# Designing a minibinder for a Fido domain-containing protein

A tyrosine sits on one helix of this Fido domain-containing protein, a turn along from a small alanine and two turns from a glutamate. That mix of aromatic, aliphatic and charged surface formed part of the site for an 89-residue minibinder.

Target sequence: MNVVRYLTETEIVAINLYLIKKYSPSEKEGVKIPSLLNSAVHRPQQSAFLEDRYGSLFEKAAALFDSLAKNHAFHNGNKRTAFVSMVQFLKYNGYRLTAPQKAAEDFTVDVVNHVYSFEEITAWIETNSQLVG

Starting binder: QKKKFSAEDFAKMAESFALAENFLEEEGYSDEDFENEDNIEENDLSQYGLTPEQEKAYRNFLKQIRVELKQDESLKGFFESMAKSDDDN

Co-folded model of the target and the binder:
């Protein structure tokens, strides 16, 4: 029986601190609004009436990505943190994201500009994921 | 007041960090591969009172992230491009 493995708030903060220090060190790193971070990190695990709100792995990945990218929980790097966190979530659960860089950029921009429904975000992630090994 | 995570939160991540260590070994990386890089491992998280074990786990997680990002050099442009627009959207 396989249990879904989720990223923790600490892992996602670590990703943000790394990305800012590495790629945009003049920007302020870290959590701006802790409650929004908590909400985004736990969204994939939401349930009602003892059933998961997000039933597939790819729905869970979309929930994490969508919330992190849009909620502005960090001072900077919200989109980058969202993307890397989603990739890491898939990896923890046996999948590798295969999208080319340009597609990943365009998808991320379109998500934050509200181009896609949640179902379309989920479908994009699933279409661009491959089971590893 | 801390808006961040407790030492107990870091302890809950021990399994994740152990998997990062296994990943680095399977890919053939050692501590020497990272010795000359930026001191990212000494960032503000050390102020949270982490044990040496928790700090090692944190550092290994970041090493895994670095390896994954280096394996796709094309993503460097993605992160730089997103940096210019990230919080203005």

Each step applied one or two substitutions to the current lead, the best design up to that point. All structures and binding outcomes were computed, and none were measured.

Step 1. As a variant of the starting design, F61W was predicted to be a weaker binder. F61, in the binder's second helix, had rested against target E11, A14 and I15. The variant could not be placed reliably on the target, so it is only an inference that the larger ring did not fit. Phenylalanine stayed.

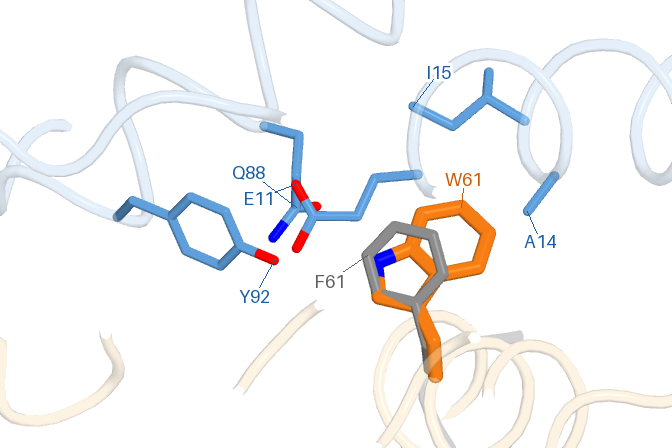
F61W near target E11, A14, I15, Q88 and Y92, with the old side chain gray, the new one orange and target residues blue. The close-ups each come from a single predicted structure, whose polar contacts are dashed; some don't hold up in repeat predictions, and the text doesn't count them.

Step 2. For the Y58F variant, predicted binding deteriorated. Y58, also in the binder's second helix, had touched target A14. The substitution removed only a hydroxyl, suggesting that this group mattered, though there was no trustworthy model of the complex to show how. Tyrosine was retained.

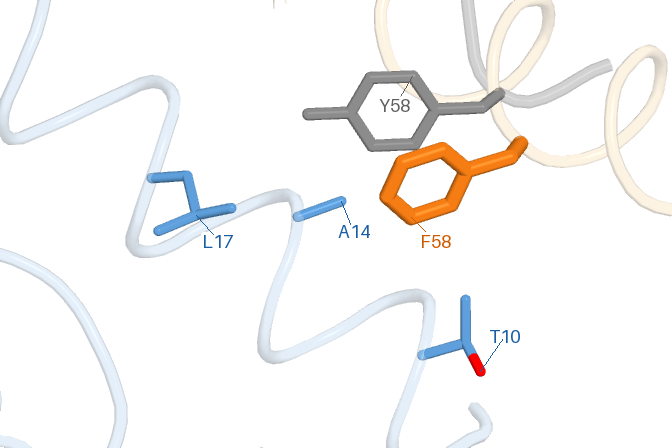
Y58F beside target T10, A14 and L17.

Step 3. With N43Y in place, the binder was expected to outperform the current lead. The loop asparagine had made no lasting contact, whereas tyrosine lay against target L17, Y18 and K21, plausibly burying more nonpolar surface. Binder D38 also gained a hydrogen bond to target Y18, and binder K3 a salt bridge to target E9. N43Y was carried forward.

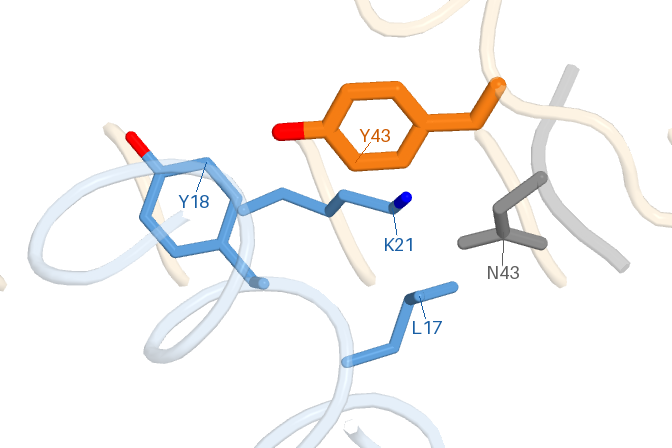
N43Y with target L17, Y18 and K21.

Step 4. Y58L with S81N made a weaker predicted binder than the current lead. By now, binder Y58 touched target T10 and A14 and hydrogen-bonded to the A14 backbone; leucine kept only the A14 packing. N81, in the binder's third helix, formed a hydrogen bond to target E105, which serine had only grazed. Losing the tyrosine hydroxyl would fit step 2 as an explanation, but the two effects were not separated. Neither substitution was kept.

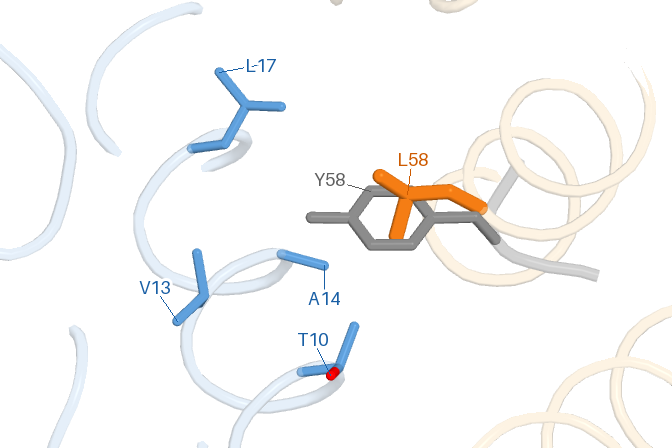
Y58L among target T10, V13, A14 and L17.

Step 5. For the variant carrying K3Y and F79L, modelled binding improved. Near the binder's N-terminus, Y3 replaced a salt bridge to target E9 with a hydrogen bond and spread across target V13, V31, P34 and L37. In the third helix, L79 met the same target residues as phenylalanine had: L19, Y23, R80 and V84. Either the added surface or a better-fitting side chain could have helped, and both substitutions joined the lead.

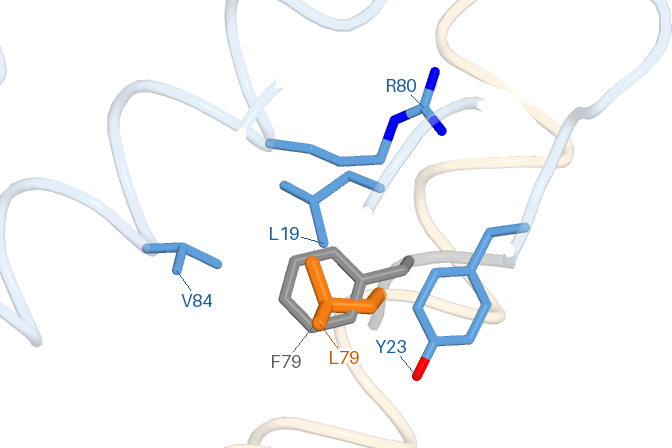
F79L among target L19, Y23, R80 and V84.

Step 6. With K76M and N89Y in place, the binder roughly matched the current lead in the predictions. Third-helix position 76 only brushed target Y23 with either side chain. At the binder's C-terminus, Y89 lost a backbone hydrogen bond to target K79, apparently at little cost. The pair was set aside.

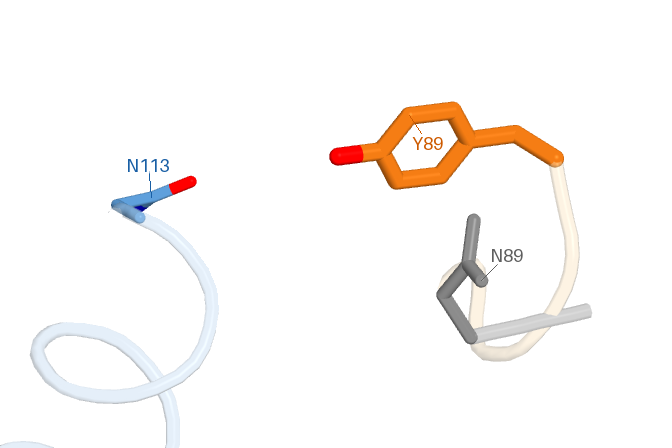
N89Y near target N113, with the old binder overlaid on the new pose.

Step 7. D86E gave a binder predicted to be about as effective as the current lead. D86, in the binder's tail, had only skimmed target K79, and the longer glutamate found no stable partner. There seemed to be little to lose here, and the lead was unchanged.

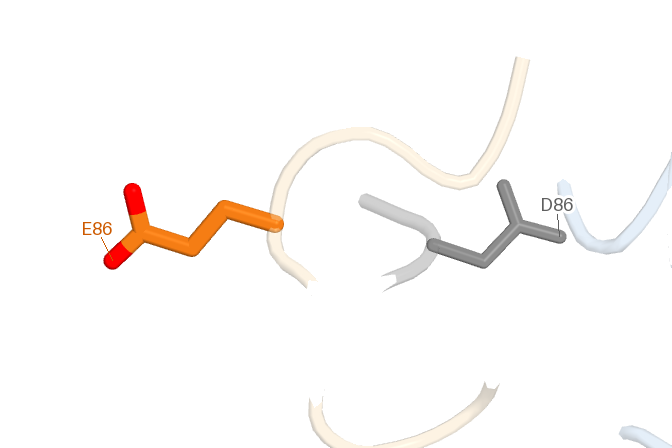
D86E, with the old binder overlaid on the new pose and no target residue near enough to draw.

Step 8. For the variant combining D9N and M13S, computed binding improved greatly. Both positions lay in the binder's first helix. D9 had held a negative charge near target E9; neutral asparagine removed that likely repulsion and made a backbone hydrogen bond to target T10. M13 had leaned on target T10 and E11, while the smaller serine hydrogen-bonded to target T8 and E11. Both seemed suited to this polar patch, and they were carried forward together, with their shares of the gain unknown.

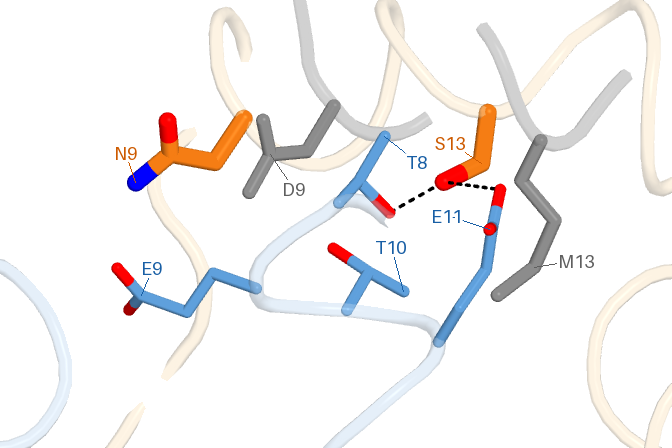
M13S and D9N beside target T8, E9, T10 and E11.

Step 9. With F10D in place, the binder was predicted to underperform the current lead by a wide margin. The first-helix phenylalanine had covered target T10, but aspartate held no steady contact. The hydrogen bonds from binder N9 to target T10 and binder S13 to target T8 also vanished, suggesting that the ring helped seat the helix. F10 stayed.

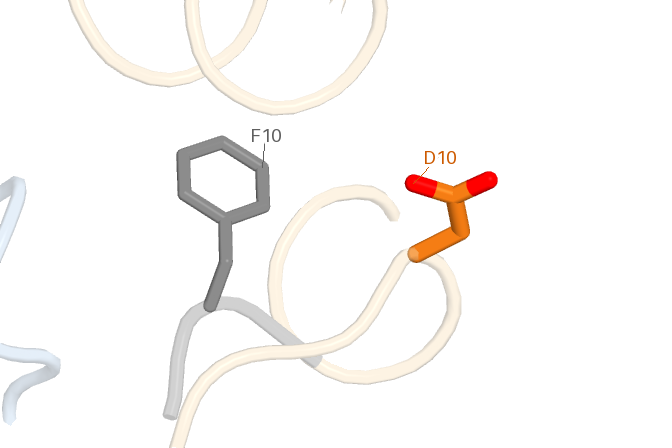
F10D, with the old binder superimposed on the new pose and no target residue within drawing range.

Step 10. E37D with G77H was, by prediction, about as effective a binder as the current lead. The shorter acid at loop position 37 preserved the salt bridge to target K22. In the third helix, histidine rested on target Q101 in place of glycine's backbone hydrogen bond, perhaps an even trade. Neither was adopted.

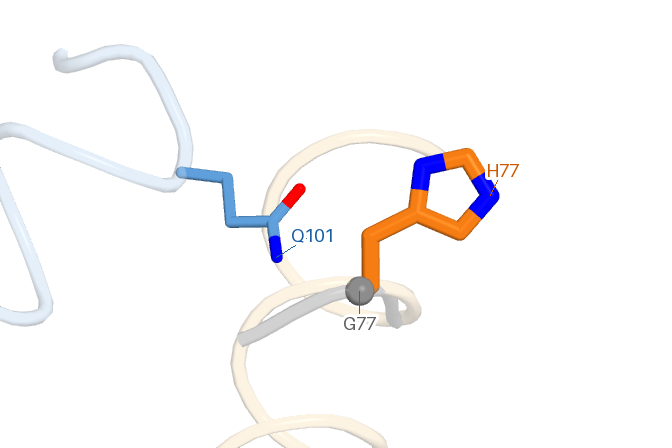
G77H next to target Q101.

Step 11. For the variant with L62D and E68Q, predicted binding deteriorated. In the binder's second helix, L62 had nestled against target A14, L17 and Y18, whereas aspartate hardly reached Y18. Q68 exchanged a salt bridge with target K91 for a hydrogen bond to target Q88. A charge facing a hydrophobic patch was a likely cost, although the lost bridge may have contributed. Both were dropped.

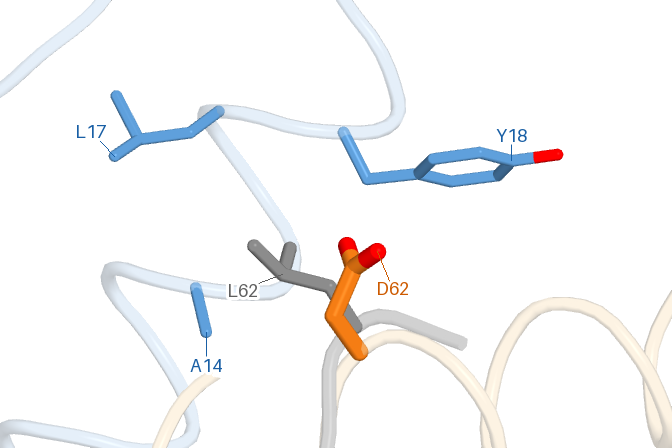
L62D facing target A14, L17 and Y18.

Step 12. With S16L in place, the binder fell far below the current lead in modelled binding. This first-helix serine had hydrogen-bonded to target R5, E11 and Y92. Leucine still touched the last two but had no hydroxyl to bond with, and binder S13 lost its hold on target E11 as well. Packing apparently could not replace the polar network, so serine remained.

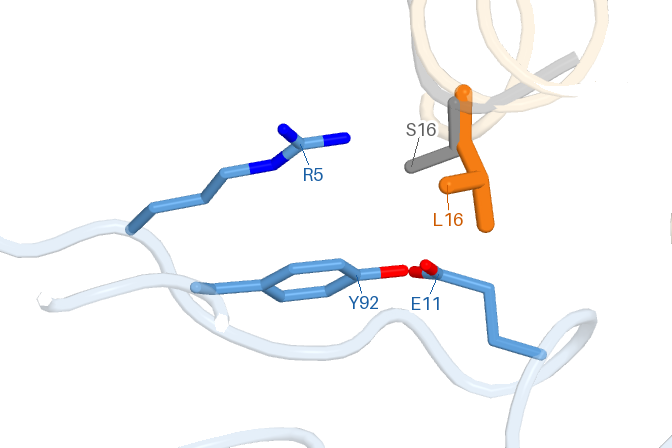
S16L with target R5, E11 and Y92.

Step 13. K12L with L79W was computed to be a weaker binder than the current lead. First-helix position 12 made only glancing contact with target T8 before and after. Binder W79 kept target Y23 and V84 but lost target L19 and R80, hinting that tryptophan was too bulky to settle where leucine had. Its effect was not isolated, and the pair was discarded.

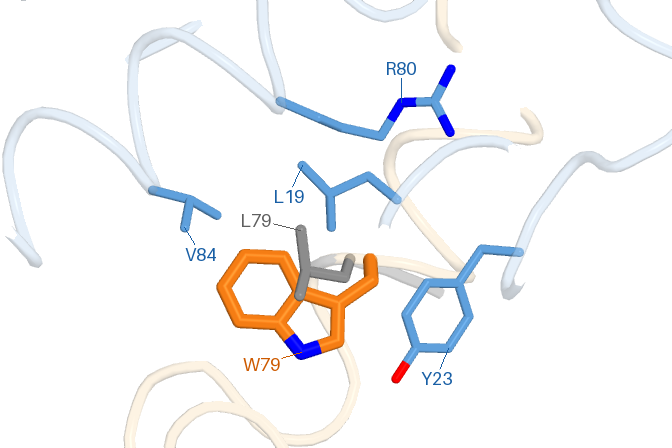
L79W among target L19, Y23, R80 and V84.

Step 14. For the variant with E37F and E80K, expected binding deteriorated sharply. Binder F37 gave up the salt bridge to target K22 and gained no steady contact, while binder K80 lay against target Y23 as glutamate had. Removing two acids and adding a base may have been unfavorable near the target's K21 and K22. Both glutamates stayed.

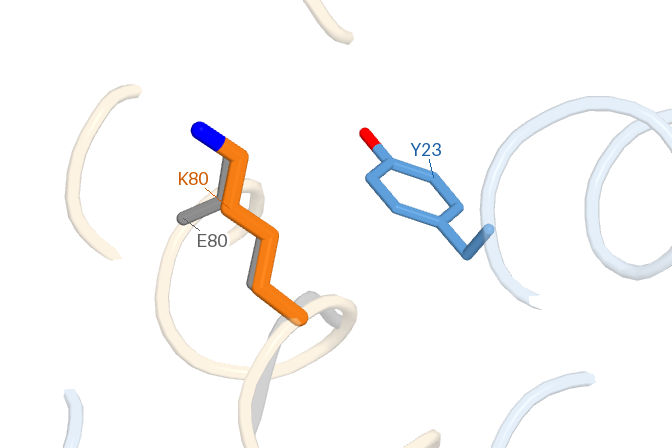
E80K beside target Y23.

Step 15. With R66A in place, the binder was predicted to outperform the current lead. This second-helix position touched target Y18 with either side chain, but with alanine, binder D38 and I40 also closed against that ring. Trimming the long, charged arginine may have made room for their loop. R66A entered the lead.

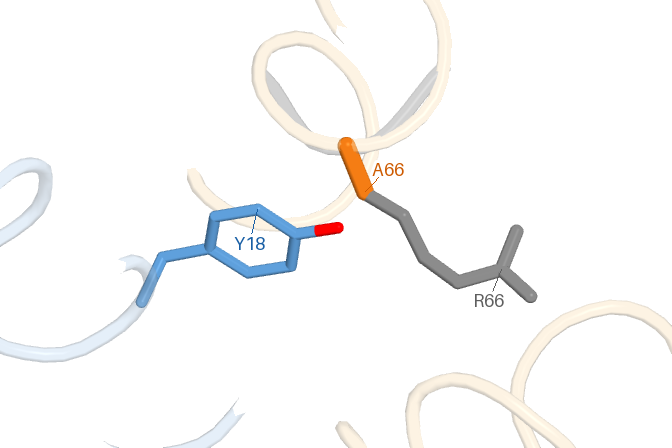
R66A next to target Y18.

Step 16. As a variant of the current lead, L19D was predicted to bind about equally well. The binder's first-helix leucine had scarcely met target R5. Aspartate formed a salt bridge with it, as did binder E15, but exposed ion pairs compete with water, which may explain the lack of benefit. The substitution was not kept.

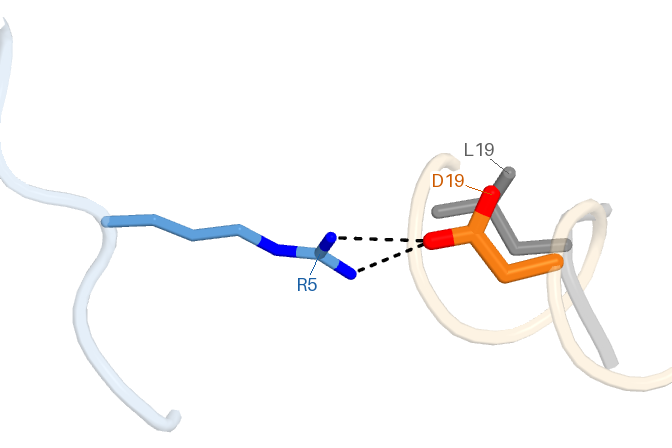
Binder L19D beside target R5.

Step 17. For the Y3S variant, modelled binding persisted essentially unchanged. Binder Y3 had hydrogen-bonded to target E9 and touched target V13, V31 and P34, and serine kept none of this. The contacts did not explain why the loss was tolerated. The lead retained Y3.

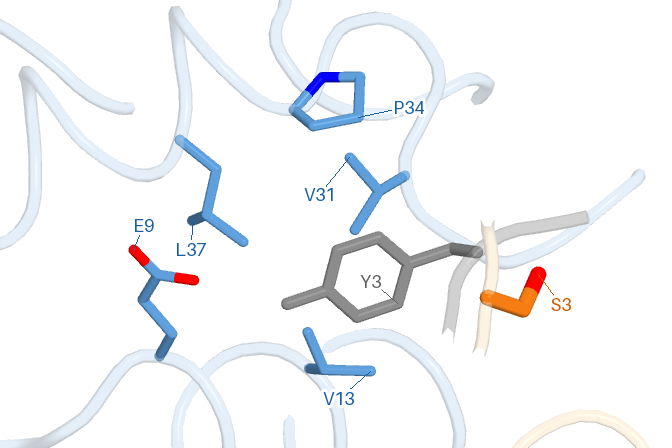
Y3S with target E9, V13, V31, P34 and L37.

The best design overall was the lead from step 15, carrying K3Y, D9N, M13S, N43Y, R66A and F79L. It ranked far above the start, with a confidently predicted interface.

Final binder: QKYKFSAENFAKSAESFALAENFLEEEGYSDEDFENEDNIEEYDLSQYGLTPEQEKAYRNFLKQIAVELKQDESLKGFLESMAKSDDDN

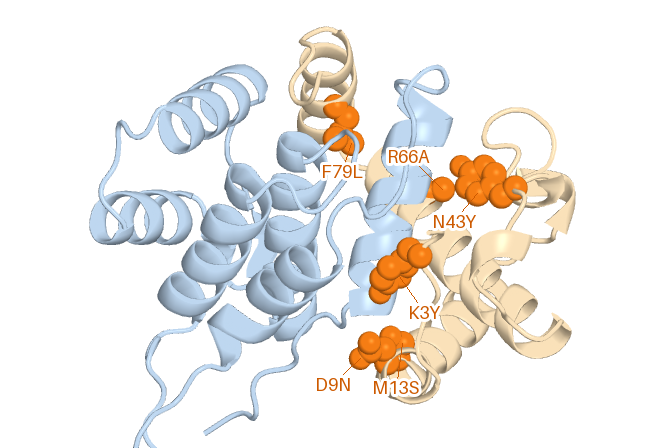
The final complex, with the target pale blue, the binder pale orange and side chains that differ from the start as orange spheres.

Against the target's polar patch around T8, E9 and E11, the predictions favored small, neutral hydrogen-bonding groups: binder S16, and N9 and S13 as a pair, with the ring of F10 alongside. Along the target helix bearing A14, L17 and Y18, they favored aromatic and aliphatic cover from binder Y43, Y58, F61 and L62, with a small residue at 66. They were also consistent with leucine at binder position 79, against target L19, Y23 and V84, and an acid at binder position 37, opposite target K22. Binder positions 3, 19, 86 and 89 tolerated the changes tried.

In the binder, the predictions argued against aspartate at 10, leucine at 16, tryptophan at 61 and loss of the hydroxyl at 58. On the less direct evidence of paired substitutions, they also disfavored a charge at 62, tryptophan at 79 and replacing the acids at 37 and 80 together.